User: The target is cyclic pyranopterin monophosphate synthase from Armatimonadota.

Target sequence: MARLSHADSEGNPQMVDVSQKPATTRRAIAEAFVRLTDEHLKAMDSLPKGDALAVAKIAGISAAKKTYDLIPLCHPLPLTFVGVEIERTEGGLKITGEAKTDAPTGVEVEALMAVTVAALTIYDMVKAIGQEITIEGVRLVEKTGGKSDWKRNP

Starting minibinder: GDDDLDDFIEDFMERFFEYVDENDDEEYDDGEPIESVILTPDMTNDEVIQAMIDLLSGYVFNN

Predicted structure:
């Protein structure tokens, strides 16, 4: 979890001191699934604004970057990578998000924000159809470079 | 720079950051999160945003 800003003894904002943690290459991968009806999927193919999946990918990438920038006291170096991939599957769309940085804190929240905002962008583009949309399986699937690495079992 | 996101997404992000700032857990917890959110056609934007924050709360903070 990213550390948030706090004040010094005089009430001024200050960076959280992470100097005692080593800066390493931090990487996180998250995923989400958006369950859509056939009518939703047809509507996405017909959208006049172009490639709906590209719009959702861009929104997710932008959200991850804004998340990283809006908690600046915990991340002294920029993100080195953000990516979002969206795959059409049976009954919906599978979204995978990845974030990397060289920092003493991880990027799990950035990866989760990438897939969440991509999913919400898809919802927003097709919600006018008037059928239920399910966002499910929003979860971290891999993290590396912190105290311990792990991957979620398939 | 807000040209890449619409107002709905910006509202979600602002409320999520406010939630993050109010939590006292400093590390990601991989406990049992809410697994799905059904978004019905009669939900308002505020209701959708809150549902997504609830879904994420188990991943970002242990409350």
């Amino acid at each position: 979890m990213a550390r948030l800003s706090h004040a010094d003894s005089e009430g001024n904002p200050q960076m959280v001191d992470v100097s005692q943690k080593p800066a390493t290459t931090r990487r996180a991968i998250a995923e989400a699934f958006v369950r859509l009806t056939d009518e939703h999927l047809k509507a996405m193919d017909s959208l006049p604004k172009g490639d709906a999946l590209a719009v959702a990918k861009i929104a997710g990438i932008s959200a991850a970057k804004k998340t990283y920038d809006l908690i600046p006291l915990c991340h002294p170096l920029p993100l080195t990578f953000v990516g979002v991939e969206i795959e059409r599957t049976e009954g919906g769309l599978k979204i995978t998000g990845e974030a990397k940085t060289d920092a003493p804190t991880g990027v799990e929240v950035e990866a989760l924000m990438a897939v969440t905002v991509a999913a919400l962008t898809i919802y927003d583009m097709v919600k006018a159809i008037g059928q239920e949309i399910t966002i499910e399986g929003v979860r971290l699937v891999e993290k590396t470079g912190g105290k311990s690495d792990w991957k979620r079992n398939p | 720079g807000d040209d890449d996101l619409d107002d709905f997404i910006e509202d979600f992000m602002e409320r999520f950051f406010e939630y993050v700032d109010e939590n006292d857990d400093e590390e990601y917890d991989d406990g049992e999160p809410i697994e799905s959110v059904i978004l019905t056609p009669d939900m308002t934007n505020d209701e959708v945003i809150q549902a997504m924050i609830d879904l994420l709360s188990g991943y970002v903070f242990n409350n």

Model: The structures and binding outcomes are all predictions, with no experimental measurements behind them.

User: Indicate whether Glu26→Gln + Glu27→Ile + Ser36→Lys + Leu39→Trp in the binder raises, lowers or preserves binding.

Model: It lowers predicted binding. Binder Leu39 lies against target Tyr123 and Ile135 and hydrogen-bonds to Ile133, backbone to backbone. Tryptophan meets target Thr134 instead, the binder shifts, and its strand loses its backbone pairing. The ring may be too bulky, although binder positions 26, 27 and 36 also lose contact.

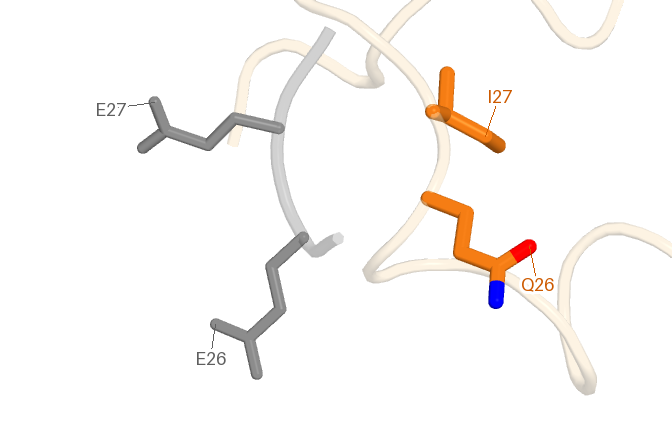
Glu26→Gln + Glu27→Ile, with old side chains gray and new ones orange; target residues, blue in close-ups, are too distant to appear here. Throughout, dashed lines are the polar contacts of just the one model drawn; only those that persist from model to model count as bonds in the text.

User: Should I worry that Ile9→Thr + Glu35→Tyr + Met52→Asn + Leu56→Met might wreck binding?

Model: Yes, binding is predicted to worsen. Binder Met56 adds target Leu112 and Met113, but Thr9 loses target Leu120 and Asn52 loses target Ile135. Small polar side chains probably suit this greasy surface poorly.

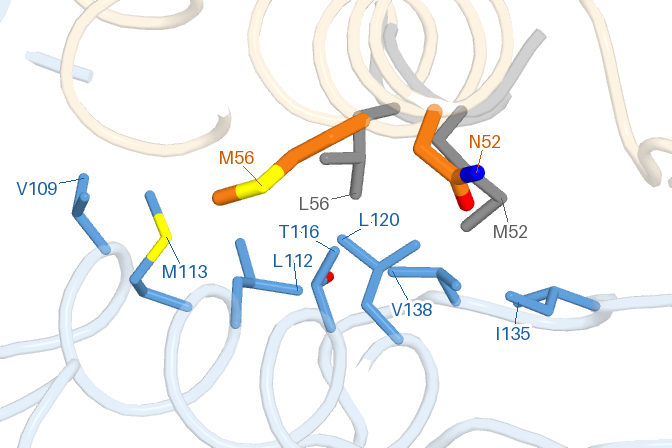
Leu56→Met + Met52→Asn, with target Leu112, Met113, Leu120 and Ile135.

User: Does Ile9→Tyr + Phe17→Ser + Glu35→Pro + Ile38→Arg cost us anything?

Model: Yes, predicted binding drops. Binder Ser17 exchanges target Thr67, Leu70 and Met113 for Ile71, and Pro35, lacking an amide hydrogen, loses the backbone bond to target Gly137. The binder shifts. Its Tyr9 hydrogen-bonds to target Thr121 and Arg38 forms a salt bridge with target Glu132, apparently without compensating.

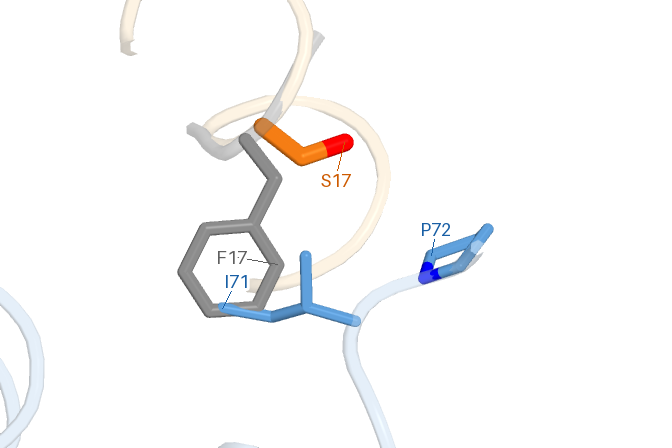
Phe17→Ser, with target Ile71 and Pro72.

User: Gain, loss or no change from Asp2→Phe + Glu26→Thr + Leu39→Gln + Tyr59→Phe?

Model: A large predicted loss. The binder cannot be placed reliably, so no new contacts explain it. Making position 39 polar could contribute, as could removing the hydroxyl of binder Tyr59, a residue that hydrogen-bonds to target Val138.

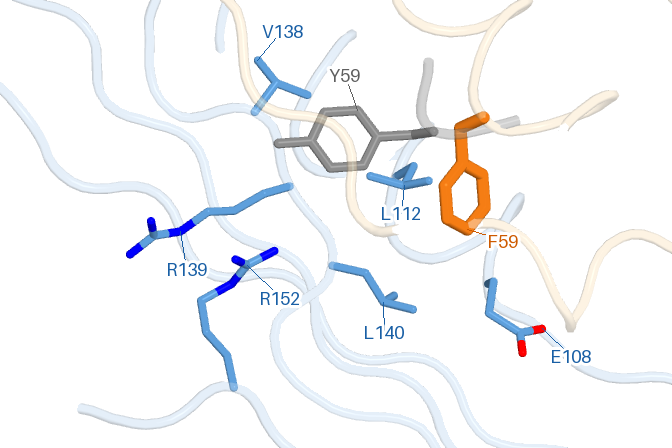
Tyr59→Phe, with target Leu112, Val138 and Arg139.

User: Does Glu26→Gln alone tend to improve or spoil binding?

Model: Neither, by prediction. This binder loop residue stops touching target Met1, suggesting that the contact matters little.

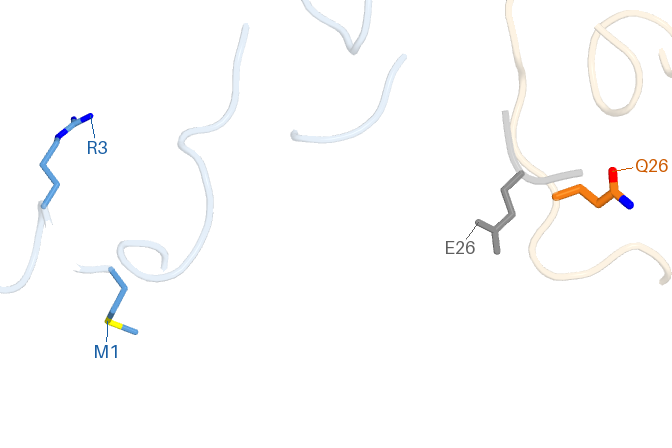
Glu26→Gln, with target Met1 and Arg3.

User: Indicate whether Asp2→Asn raises, lowers or preserves binding.

Model: It preserves predicted binding. Neither side chain makes lasting contact with the target.

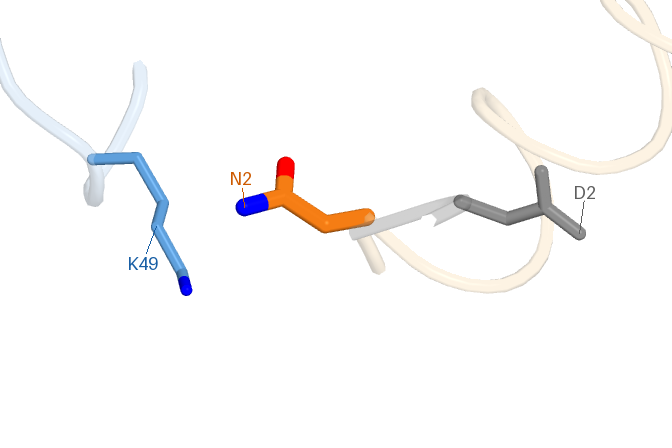
Asp2→Asn, with target Lys49.

User: I'm worried Val48→Leu might wreck binding. Should I be?

Model: Yes, binding is expected to weaken. Both side chains rest on target Tyr123, and binder Thr40 gains a hydrogen bond to it. However, binder Phe8 loses target Tyr123 and Asp124, and Ile9 loses target Leu120. The longer leucine may crowd the binder's first helix.

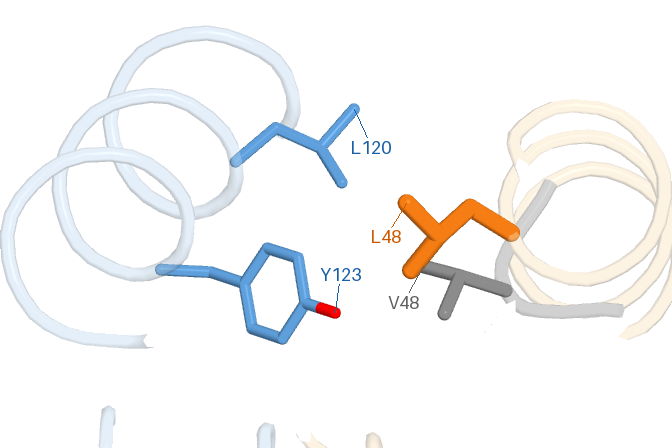
Val48→Leu, with target Leu120 and Tyr123.

User: Does Phe17→Met cost us anything?

Model: No, it gains predicted binding. From the binder's first helix, methionine keeps the ring's contacts with target Thr67, Leu70 and Met113 and adds Ile71 and Val109. A nonaromatic hydrophobic chain probably fits this patch better, despite some contacts lost elsewhere. This design replaces the starting one as the parent sequence, the basis for comparison.

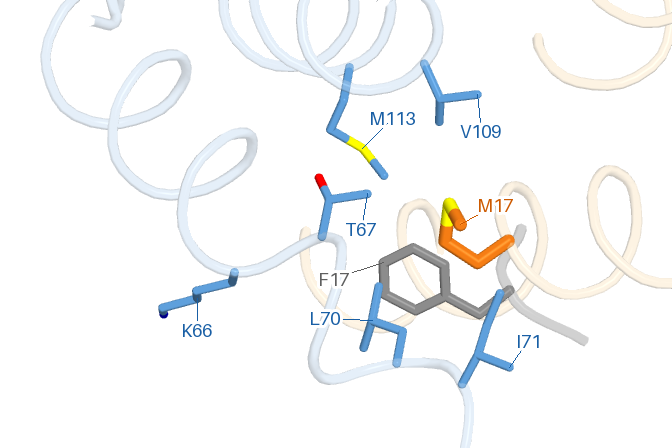
Phe17→Met, with target Thr67, Leu70, Ile71, Val109 and Met113.

User: Gain, loss or no change from Glu14→Leu + Val20→Ile + Ile38→Lys + Met52→Tyr?

Model: A predicted loss, which the contacts do not readily explain. Binder Leu14 settles against target Leu70, Ile20 trades target Val109 for Met1 and Leu4, and Lys38 stays on target Glu132. Binder Tyr52 keeps target Leu120 and Ile135 and even hydrogen-bonds to Thr116, though its ring may fit awkwardly.

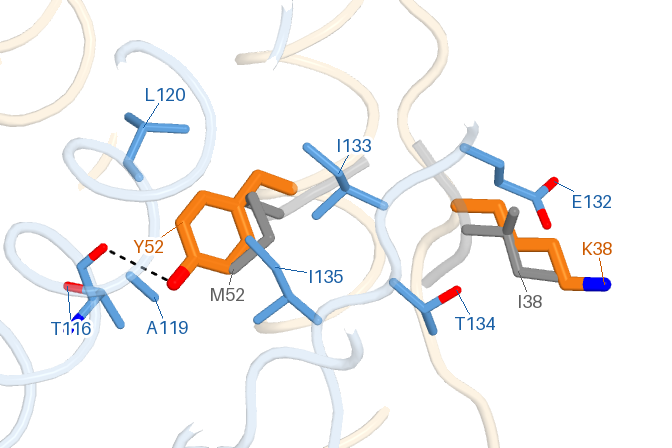
Met52→Tyr + Ile38→Lys, with target Thr116, Leu120, Glu132 and Ile135.

User: Does Leu5→Lys + Leu39→Met + Leu56→Gln + Tyr59→Ala tend to improve or spoil binding?

Model: It tends to spoil predicted binding. Binder Met39 retains the strand pairing and Ala59 meets target Val138, but Lys5 only grazes target Asp124, where leucine makes fuller contact. Binder Gln56 hydrogen-bonds to target Thr116, perhaps too little return for putting polar groups at positions 5 and 56.

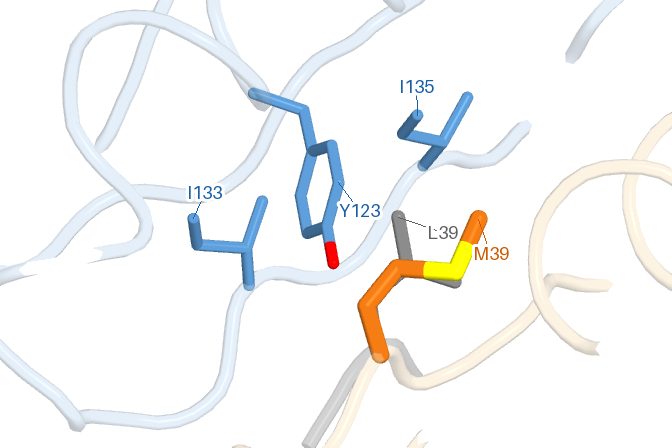
Leu39→Met, with target Tyr123, Ile133 and Ile135.

User: Indicate whether Phe8→Leu + Asp21→Asn + Asp24→Ala + Asn63→Gln raises, lowers or preserves binding.

Model: It raises predicted binding, and all four replacements enter the parent sequence. Their own contacts do not explain why: binder Leu8 only brushes target Leu120, and the others make no stable contact. Elsewhere, binder Phe16 gains target Leu112, Tyr28 gains target Trp150, and Glu35 recovers its backbone bond to target Gly137, so the benefit may be indirect.

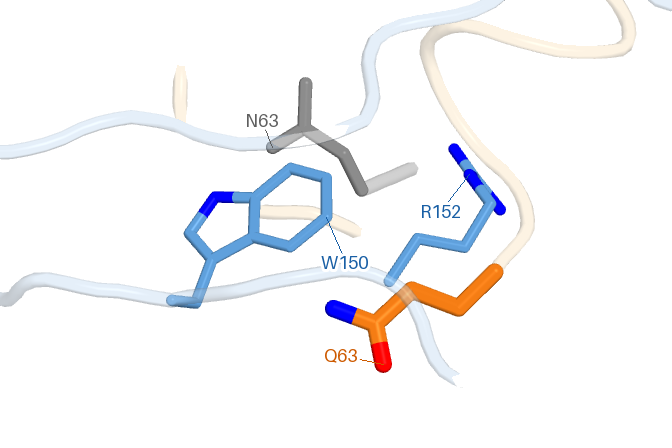
Asn63→Gln, with target Trp150 and Arg152.

User: Should I worry that Leu8→Ile + Tyr28→Leu + Glu35→Tyr might wreck binding?

Model: Yes, predicted binding is far worse. Binder positions 8 and 35 keep their contacts, but loop position 28 leaves target Leu140 and Trp150 for Glu108, and Phe16 loses target Val109 and Leu112. Lost hydrophobic contact is a plausible cause, though this trial isolates no replacement.

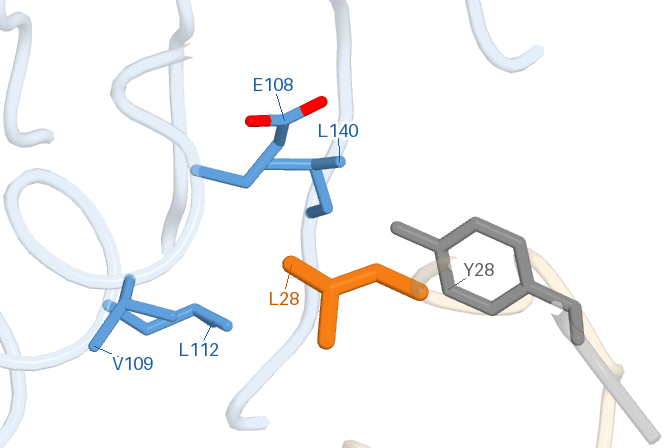
Tyr28→Leu, with target Glu108, Val109, Leu112 and Leu140.

User: Does Met17→Phe + Glu26→Asp + Met52→Phe + Val60→Ile cost us anything?

Model: Yes, modelled binding falls. The binder shifts, and its restored Phe17 misses target Ile71, Val109 and Met113, consistent with the earlier preference for methionine. Binder Phe52 also swaps target Thr116 for Ala119, and Ile60 reaches target Val109, so the cause may be shared.

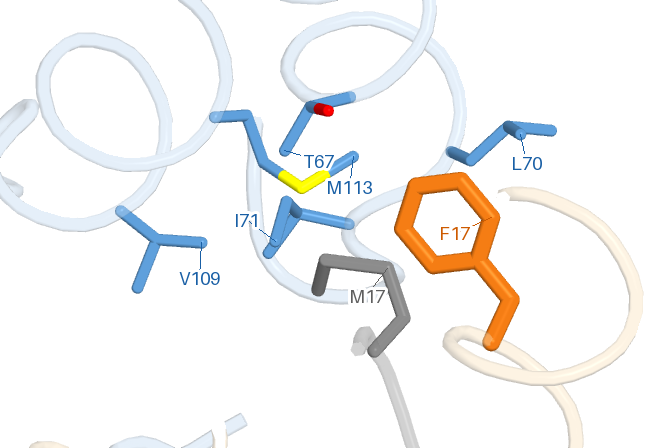
Met17→Phe, with target Leu70, Ile71, Val109 and Met113.

User: Gain, loss or no change from Ile34→Val + Glu35→Thr + Tyr59→Ala?

Model: A predicted gain, and all three join the parent sequence. Binder Val34 stays off the target, while Thr35 keeps the backbone bond to target Gly137. In the binder's second helix, Ala59 trades target Arg139 for Leu112 while retaining Val138, and Leu56 gains target Met113. Alanine may let the helix sit closer, but it also appears in a losing trial and cannot take sole credit.

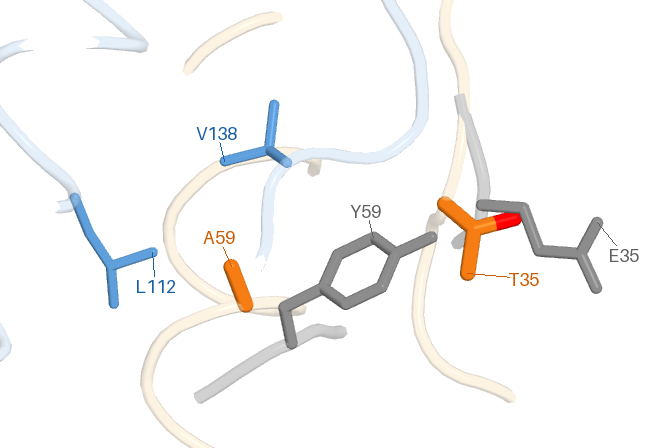
Tyr59→Ala + Glu35→Thr, with target Leu112 and Val138.

User: Does Arg15→Glu + Ser36→Ala + Ile38→Thr + Pro41→Gly tend to improve or spoil binding?

Model: The predictions suggest neither, so the parent sequence stays. Binder Gly41 gives up most of proline's contact with target Lys127, Gly130 and Gln131, while Thr38 adds a hydrogen bond to target Thr134. These effects may cancel.

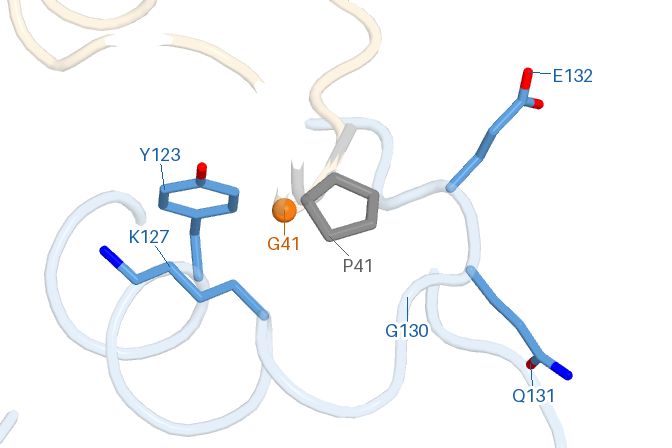
Pro41→Gly, with target Lys127, Gly130 and Gln131.

User: Indicate whether Met17→Ile + Ile38→His + Asn45→Tyr + Gln63→Trp raises, lowers or preserves binding.

Model: It preserves predicted binding and is not carried forward. Binder Ile17 keeps target Leu70 and Ile71, His38 hydrogen-bonds to target Glu132 and Thr134, and Trp63 adds target Lys143 and Trp150. The extra contacts bring no evident net benefit.

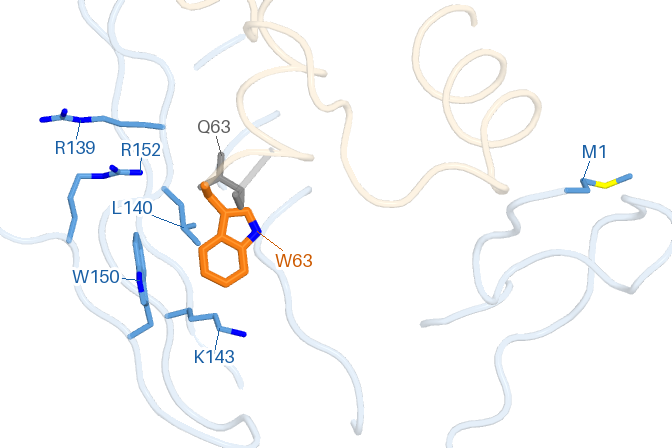
Gln63→Trp, with target Leu140, Lys143 and Trp150.

User: Which design is best overall?

Model: The one carrying Phe8→Leu + Phe17→Met + Asp21→Asn + Asp24→Ala + Ile34→Val + Glu35→Thr + Tyr59→Ala + Asn63→Gln. Its predicted binding is far better than the starting design's, and its interface is confidently modelled.

Final sequence: GDDDLDDLIEDFMERFMEYVNENADEEYDDGEPVTSVILTPDMTNDEVIQAMIDLLSGAVFNQ

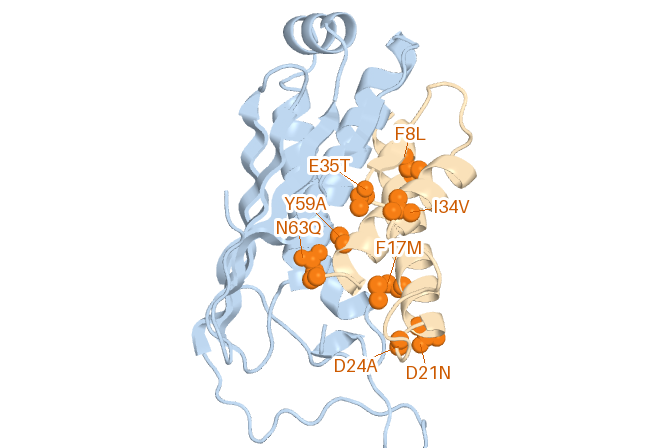
The final complex, with the target pale blue, the binder pale orange and the replaced side chains as orange spheres.

User: What does this target want from a binder?

Model: The predictions favor hydrophobic helix faces beside a paired strand. In the binder's first helix, Ile9, Phe12, Met13 and Phe16 cover the target surface around Met113, Val117 and Leu120. Position 17 prefers methionine to phenylalanine against target Leu70 and Ile71, and seems to tolerate isoleucine. In the second helix, binder Val48, Met52, Leu55, Leu56 and a small Ala59 span target Tyr123, Ile135, Val138 and Leu112.

Binder positions 35, 37 and 39 pair through the backbone with target Gly137, Ile135 and Ile133, while the side chains at 36 and 38 allow some variation.

The predictions disfavor leucine at binder position 48. Less certainly, because these replacements come in groups, they also disfavor changing Leu39, Met52 or Tyr28, placing proline at 35, and putting polar side chains on the hydrophobic faces.